# Shaping a nanobody against a Streptomyces SRPBCC protein

The target is an SRPBCC domain-containing protein from Streptomyces. Its binding site combines a β-strand near the N-terminus with a neighbouring helix. Every structure and outcome here comes from a computed prediction of the interface, not a measurement.

Target sequence: MAVLQLLIRLPRPMGQVWPSLSTAEGLAAWLTPVDVLQPRLDGMVTLGELGTGRVTAWDVDRIAEYTVAGGGRLRFHLEPDGESGTLLRFTLDTDDSDDSDDESATEQRWSSRFDRLTELLAE

Starting nanobody: QVQLVESGGGVVQTGDSLMLSCTVSGHIFNITGMGWFRQTPRKQREFVAAITTIGGNPIYGNSVKGRFTVSRDNAKNMVYLRMNSLKPEDTAVYFCAVQAGPSKNVIILTSGWYWGQGTQVTVSS

Backbone model:
């Protein structure tokens, strides 16, 4: 069961959003430093404070999913939003957290991260 | 305190259309989204449709995409749900909902919604 689901409206087409979700440099600009990212299913990934793990879904320009220790399963799913925009569906799912106790903090933290992404893409 | 009052529910036949209305009033701070959820007695509340306050295309749940249309009238503080090609599976209590989230770019699907009392829609075979 997902702990958090967000919908984010981004002002760029999917192909211009994808590098922000799928490269070390792109993720580091808004989310967290990235030491390793092998951009393929079952590739290794290290997402700084969120943890280390594997790429568990990979569909270029559409889906990136990272399952990391500590951070859980992070799924980014892109859909078109008209001709010039993207609707990003973000799902956070964790197996061993008492997430109900920290829901507000987690919501605020991820909303702030996605505000940074929106600002970067609006530039 | 926000107040949400739904209207327009009723009993209709499969294939019919129906329009729900919602009046939004009261003191509402920093609304980020407006929309509709629905619920049957034995299931969790399901997302139906929403509009973000920054504009853009409406967002729909998969089960209603292509059949339902959400819209709003800012001058009247109204939110609407036009439901076409109704099916028995659409039978539910429909709730108008607003969200005051931390960001205008983000809708939180899993929490943070203020609800109306709901209006019953029943679709007969």
């Amino acid at each position: 069961m997902a702990v958090l689901q967000l919908l984010i409206r981004l002002p760029r087409p999917m192909g211009q959003v994808w590098p922000s979700l799928s490269t070390a440099e792109g993720l580091a600009a808004w989310l967290t430093p990235v030491d390793v990212l092998q951009p393929r299913l079952d590739g290794m990934v290290t997402l700084g404070e969120l943890g280390t793990g594997r790429v568990t879904a990979w569909d270029v320009d559409r889906i990136a999913e990272y399952t990391v220790a500590g951070g859980g399963r992070l799924r980014f799913h892109l859909e078109p939003d008209g001709e010039s925009g993207t609707l990003l569906r973000f799902t956070l799912d964790t197996d061993d957290s008492d997430d109900s106790d920290d829901e507000s903090a987690t919501e605020q933290r991820w909303s702030s991260r996605f505000d940074r992404l929106t600002e970067l893409l609006a530039e | 305190q926000v107040q949400l009052v739904e209207s327009g529910g009723g009993v209709v036949q499969t294939g019919d259309s129906l329009m729900l209305s919602c009046t939004v009033s009261g003191h509402i701070f920093n609304i980020t989204g407006m929309g509709w959820f629905r619920q049957t007695p034995r299931k969790q509340r399901e997302f139906v449709a929403a509009i973000t306050t920054i504009g853009g295309n409406p967002i729909y749940g998969n089960s209603v995409k292509g059949r339902f249309t959400v819209s709003r009238d800012n001058a009247k503080n109204m939110v609407y749900l036009r439901m076409n090609s109704l099916k028995p599976e659409d039978t539910a209590v429909y709730f108008c909902a607003v969200q005051a989230g931390p960001s205008k770019n983000v809708i939180i699907l899993t929490s943070g919604w203020y609800w109306g009392q709901g209006t019953q829609v029943t679709v007969s075979s």

Residues are numbered sequentially along each chain, not by an antibody scheme. At the start, binder residues 105 to 110 in the CDR3 loop run along target strand residues L4 to R9, pairing through backbone hydrogen bonds. CDR3 also reaches target E107, S111, D115 and T118 on the helix, while CDR2 gathers around target R9. Each step mutates the working design, meaning the best binder so far.

## Step 1: Positions 101 and 104

The mutations are G to S at position 101 and K to P at position 104, both at CDR3 residues with no lasting target contact. When they are applied, predicted binding should persist about unchanged.

Neither replacement engages the target, which probably explains the tolerance. The starting sequence remains the working design.

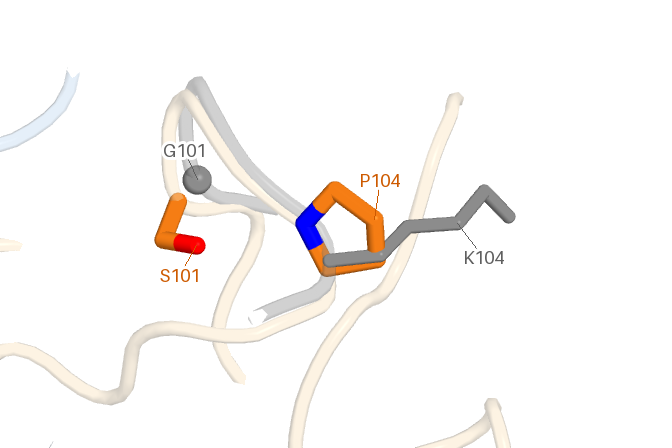
Binder mutations G to S at 101 and K to P at 104, with old side chains gray and new ones orange; target residues, blue elsewhere, are too distant to appear. Only one of the repeated predictions is pictured each time, with dashes for its possible hydrogen bonds; the discussion ignores those that don't recur across predictions.

## Step 2: Positions 52, 56 and 108

This step combines T to D at position 52 and G to Q at position 56 in CDR2 with I to Q at position 108 in CDR3. T52 hydrogen-bonds to target R9, G56 grazes it, and I108 rests against target L6 and E107. Introducing these mutations sharply lowers predicted affinity, and they are dropped.

The variant cannot be placed reliably on the target. Putting polar glutamine against a leucine is one plausible cost.

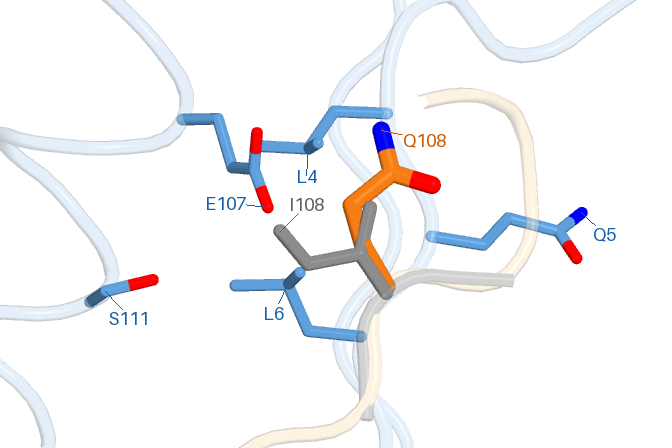
I to Q at binder position 108, with target L4, Q5, L6, E107 and S111.

## Step 3: Positions 55 and 108

Next come G to E at position 55, whose backbone hydrogen-bonds to target R9, and I to K at position 108, which lies against target L6 and E107. Assuming the binder acquires both, the complex is expected to be far less stable, so neither stays.

K108 keeps those neighbours and forms a salt bridge with target E107, but binder positions 55 and 57 lose their backbone bonds to target R9. The salt bridge may not repay the cost of holding a charge beside hydrophobic target L6.

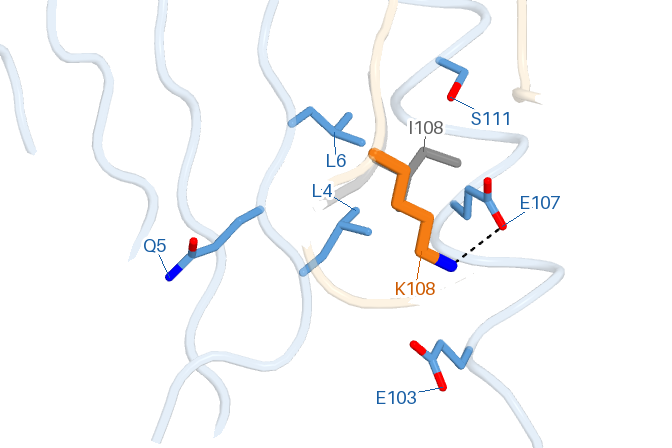
I to K at binder position 108, with target residues including L6 and E107.

## Step 4: Positions 55 and 59

CDR2 takes G to R at position 55 and I to S at position 59. G55 bonds to target R9, while I59 covers target L7, R9 and L87. When these are applied, modelled binding should weaken, and the working design stands.

Serine only skims the patch that isoleucine covered, a likely loss of hydrophobic packing. R55 finds no stable partner, and binder N57 again trades its bond to target R9 for simple packing.

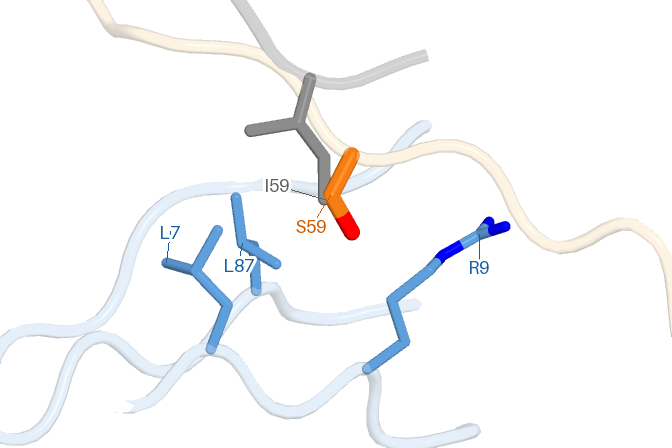
I to S at binder position 59, with target L7, R9 and L87.

## Step 5: Positions 55, 102 and 106

The mutations are G to I at position 55, P to S at position 102 and V to A at position 106. G55 bonds to target R9, P102 leans on target S111, and V106 meets target L6 and I8. Introducing them raises predicted affinity, and all three enter the working design.

A106 still reaches the same hydrophobic residues, S102 brushes the helix, and I55 makes no lasting contact. The backbone bonds from binder 55 and 57 to target R9 vanish here too, so they appear dispensable, and binder I59 leaves target L87. These contacts do not explain the gain.

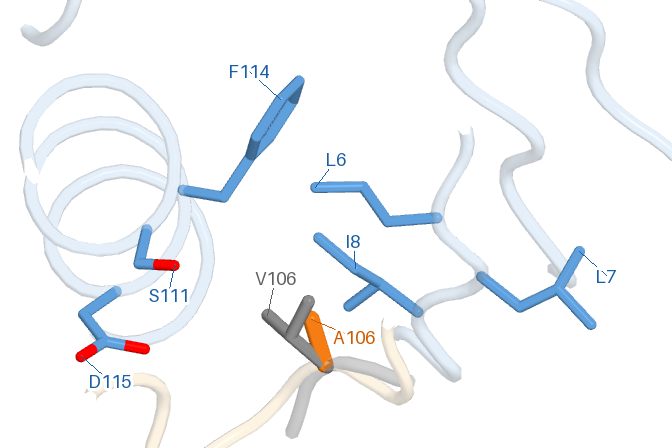
V to A at binder position 106, with target residues including L6, I8 and F114.

## Step 6: Positions 103 and 104

Here CDR3 takes S to M at position 103 and K to S at position 104. S103 lightly touches target S111 and D115, and the K104 backbone bonds to that aspartate. Assuming the binder acquires both, the complex is predicted to be less stable, and the pair is set aside.

M103 settles against target S111 and F114, but S104 disengages. Binder N105 swaps its hydrogen bond from target D115 to T118, and A106 leaves target L6. The bulkier methionine may displace the loop.

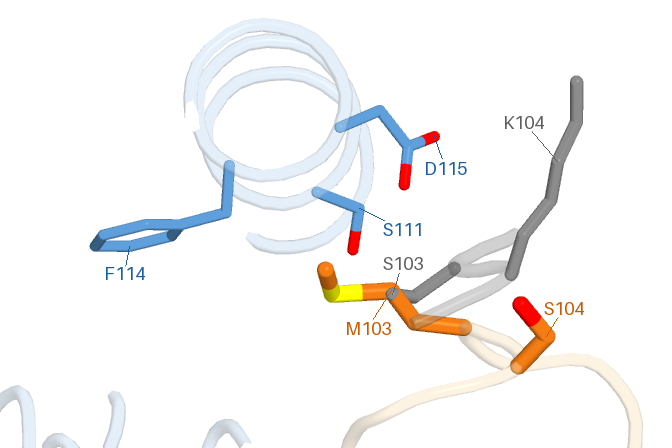
S to M at binder position 103 and K to S at 104, with target S111, F114 and D115.

## Step 7: Positions 57 and 106

This step pairs N to S at position 57, which lies against target R9, with A to S at position 106, which touches target L6 and I8. When they are applied, predicted binding should weaken greatly, so neither is kept.

S57 hydrogen-bonds to target R9 and binder I55 now leans on it, but S106 retains only target I8. Since both valine and alanine serve at 106, a hydroxyl in this hydrophobic spot is the likelier problem.

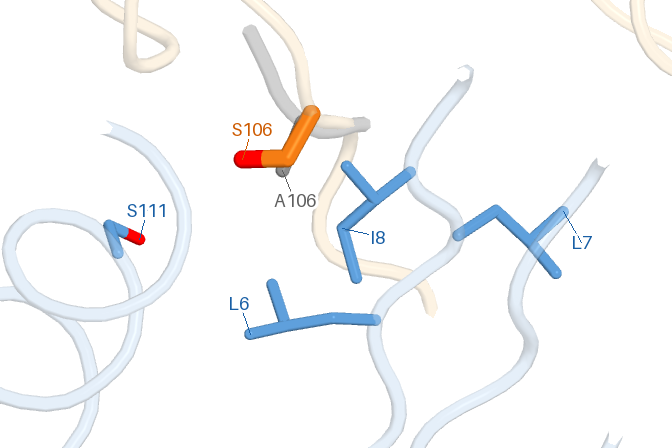
A to S at binder position 106, with target L6, L7, I8 and S111.

## Step 8: Positions 103 and 109

The mutations are S to D at position 103 and L to F at position 109. S103 grazes target S111 and D115, while L109 pairs with the backbone of target Q5 and lies across Q5 and L7. Introducing both lowers predicted affinity steeply, and they are discarded.

No dependable arrangement emerges. Aspartate could repel target D115, and phenylalanine could be too bulky for the paired strands.

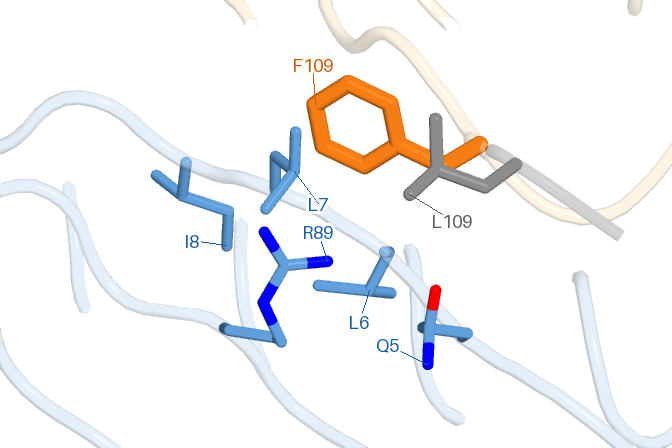
L to F at binder position 109, overlaid on the earlier design's pose, with target residues including Q5, L7 and R89.

## Step 9: Positions 53 and 101

Now T to V at position 53 accompanies G to S at position 101. T53 in CDR2 has no regular target contact, and G101 just reaches target E107. Assuming the binder acquires both, the modelled complex will be more stable, and this becomes the working design.

Neither residue gains contacts itself. However, binder S102 now hydrogen-bonds to target E107 through backbone and side chain and rests on target Q108, while binder S111 gives up its bond to that glutamate. The loop may sit better on the helix, though neither mutation can be credited alone.

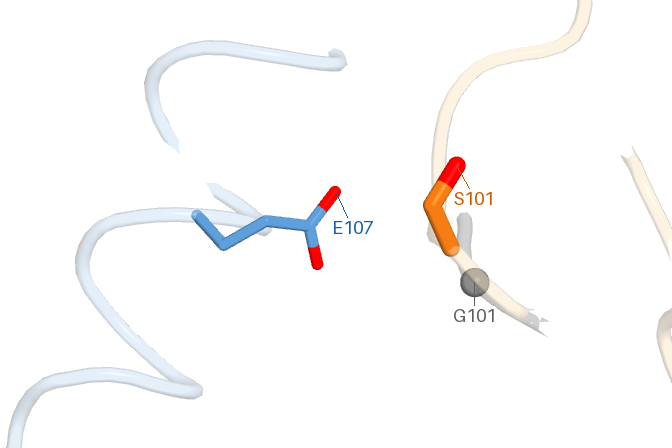
G to S at binder position 101, beside target E107.

## Step 10: Positions 59 and 103

This step makes I to F at position 59 and S to H at position 103. I59 contacts target L7 and R9, while S103 now sits against target S111 and hydrogen-bonds to target D115. When both are applied, computed binding should weaken, leaving the working design as it is.

F59 extends to target I8 and L87, and H103 hydrogen-bonds to target S111 instead. Binder S102 loses its hold on target E107 and Q108, which may outweigh the added packing.

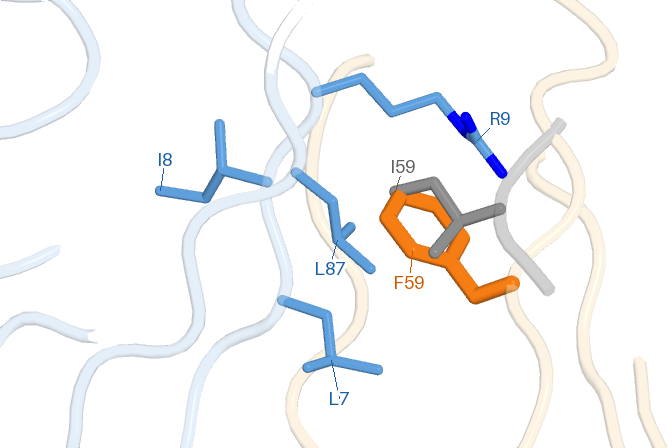
I to F at binder position 59, with target L7, I8, R9 and L87.

## Step 11: Positions 108 and 109

The mutations are I to Q at position 108 and L to V at position 109. I108 meets target L6 and E107, and L109 meets target Q5 and L7. Introducing the pair greatly lowers expected affinity, so it is dropped.

As with the earlier glutamine at 108, the binder's placement is uncertain. A polar side chain next to a shortened one probably weakens hydrophobic packing along the strand.

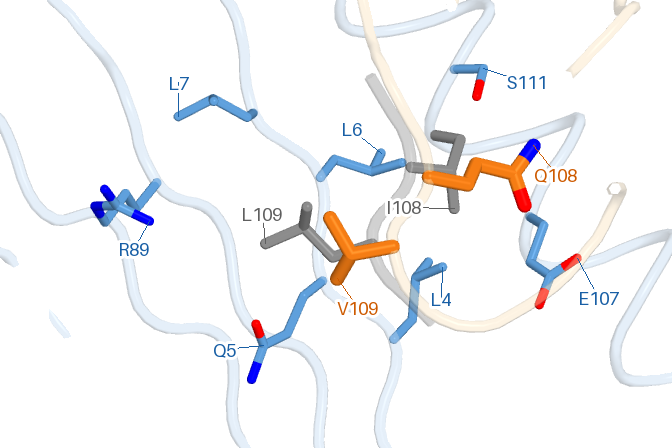
I to Q at binder position 108 and L to V at 109, with target residues including Q5, L6, L7 and E107.

## Step 12: Positions 58 and 99

Next are P to K at position 58 in CDR2 and Q to L at position 99 in CDR3. The P58 backbone bonds to target R9, and Q99 has no persistent contact. Assuming the binder acquires both, the complex is predicted to be more stable, and both are carried forward.

K58 preserves the backbone bond, and L99 stays off the target. Binder N57 gains packing against target R9, and N105 adds a backbone bond to target D115. The benefit may be indirect, through loop shape.

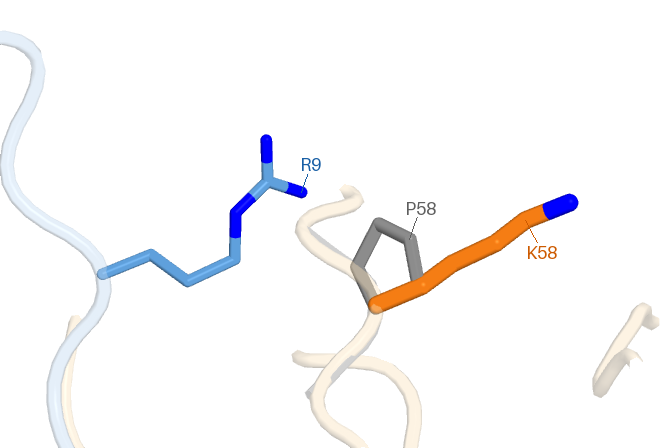
P to K at binder position 58, beside target R9.

## Step 13: Positions 103, 105 and 109

CDR3 takes S to N at position 103, N to S at position 105 and L to I at position 109. S103 and N105 hydrogen-bond to target D115, and L109 lies over target Q5 and L7. When these are applied, predicted binding should weaken sharply, and none is retained.

S105 and I109 keep their predecessors' contacts, with S105 adding a bond to target T118. Yet N103 loses the bond to target D115, binder S102 loosens on the helix, and I108 leaves target L6. Even conservative mutations may together spoil a loop's fit.

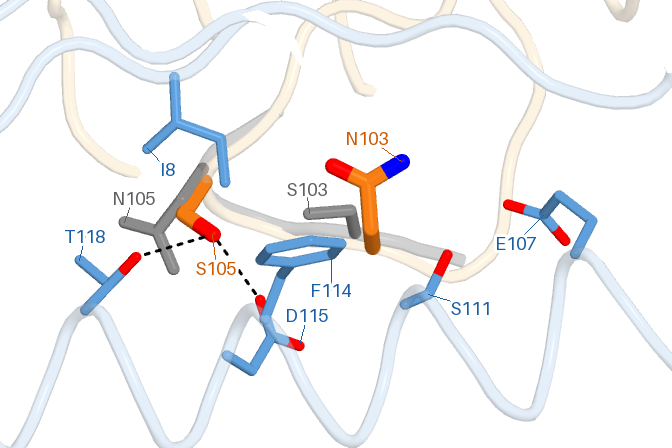
N to S at binder position 105 and S to N at 103, with target residues including S111, D115 and T118.

## Step 14: Positions 101, 103 and 105

The mutations are S to T at positions 101 and 103, and N to P at position 105. S101 grazes target E107, while S103 and N105 bond to target D115. Introducing them lowers modelled affinity by a wide margin, and the working design stands.

The predicted structure is too uncertain to read. Proline lacks both a backbone NH and asparagine's polar side chain, so it could disrupt bonding to target D115.

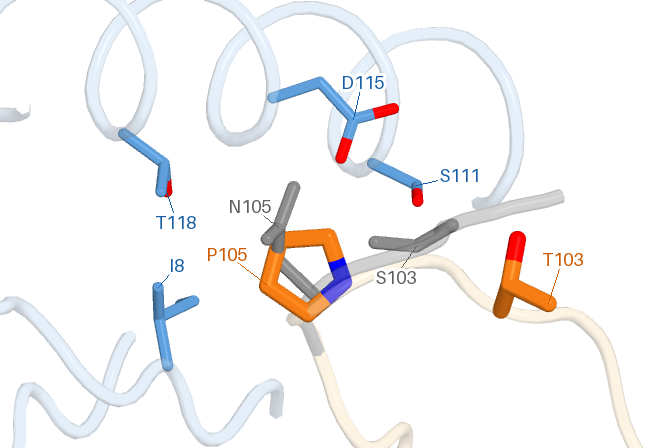
N to P at binder position 105 and S to T at 103, with target I8, S111, D115 and T118.

## Step 15: Positions 57 and 107

This step combines N to Y at position 57, which rests on target R9, with I to T at position 107, which pairs with the backbone of target L7. Assuming the binder acquires both, the complex is expected to be much less stable, so neither is adopted.

There is no trustworthy binding geometry to inspect. Tyrosine might crowd target R9, or threonine might give the paired strand less hydrophobic support.

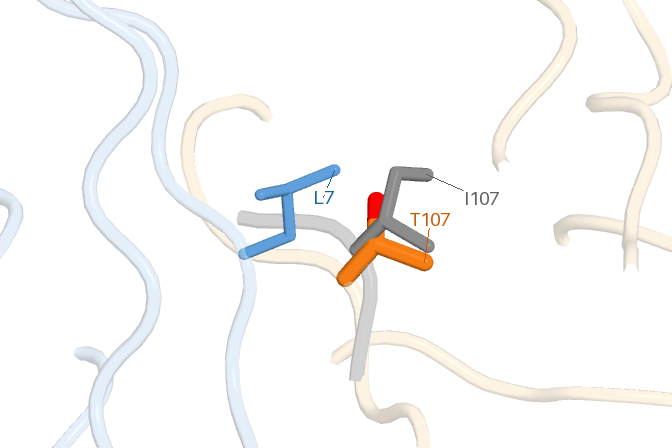
I to T at binder position 107, beside target L7.

## What this target wants

The best design comes from step 12 and is predicted to bind far better than the start. It carries V53, I55, K58, L99, S101, S102 and A106.

Final nanobody: QVQLVESGGGVVQTGDSLMLSCTVSGHIFNITGMGWFRQTPRKQREFVAAITVIIGNKIYGNSVKGRFTVSRDNAKNMVYLRMNSLKPEDTAVYFCAVLASSSKNAIILTSGWYWGQGTQVTVSS

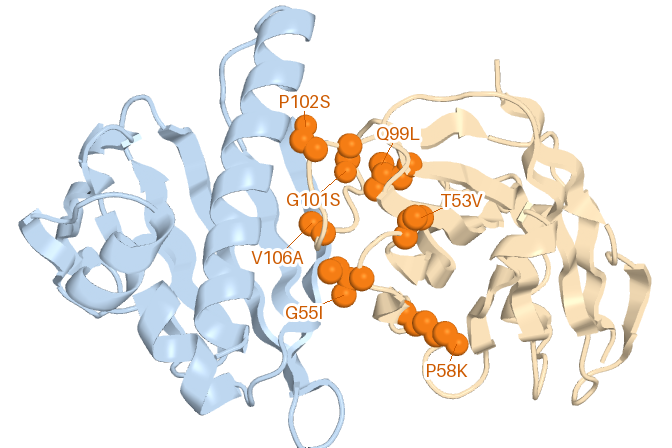
The final complex, with the target pale blue, the binder pale orange and side chains that differ from the start as orange spheres.

The predictions favor a CDR3 that pairs with the target strand, through the backbones of binder I107 and L109 and a hydrogen bond from T110. The preferred side chains there are hydrophobic: alanine or valine at 106, isoleucine at 107 and 108, and leucine at 109. Against the helix, they favor compact polar residues, with binder S102 bonding to target E107, and S103, N105 and the K104 backbone bonding to target D115. Binder N57, the K58 backbone and hydrophobic I59 hold target R9, while I59 and framework F47 cover target L7.

Because mutations always come in groups, individual preferences remain inferences. With that caution, the predictions argue against polar or charged residues at binder positions 106 to 108, reshaping the side chains at 59 or 109, and replacing N57, S103 or N105.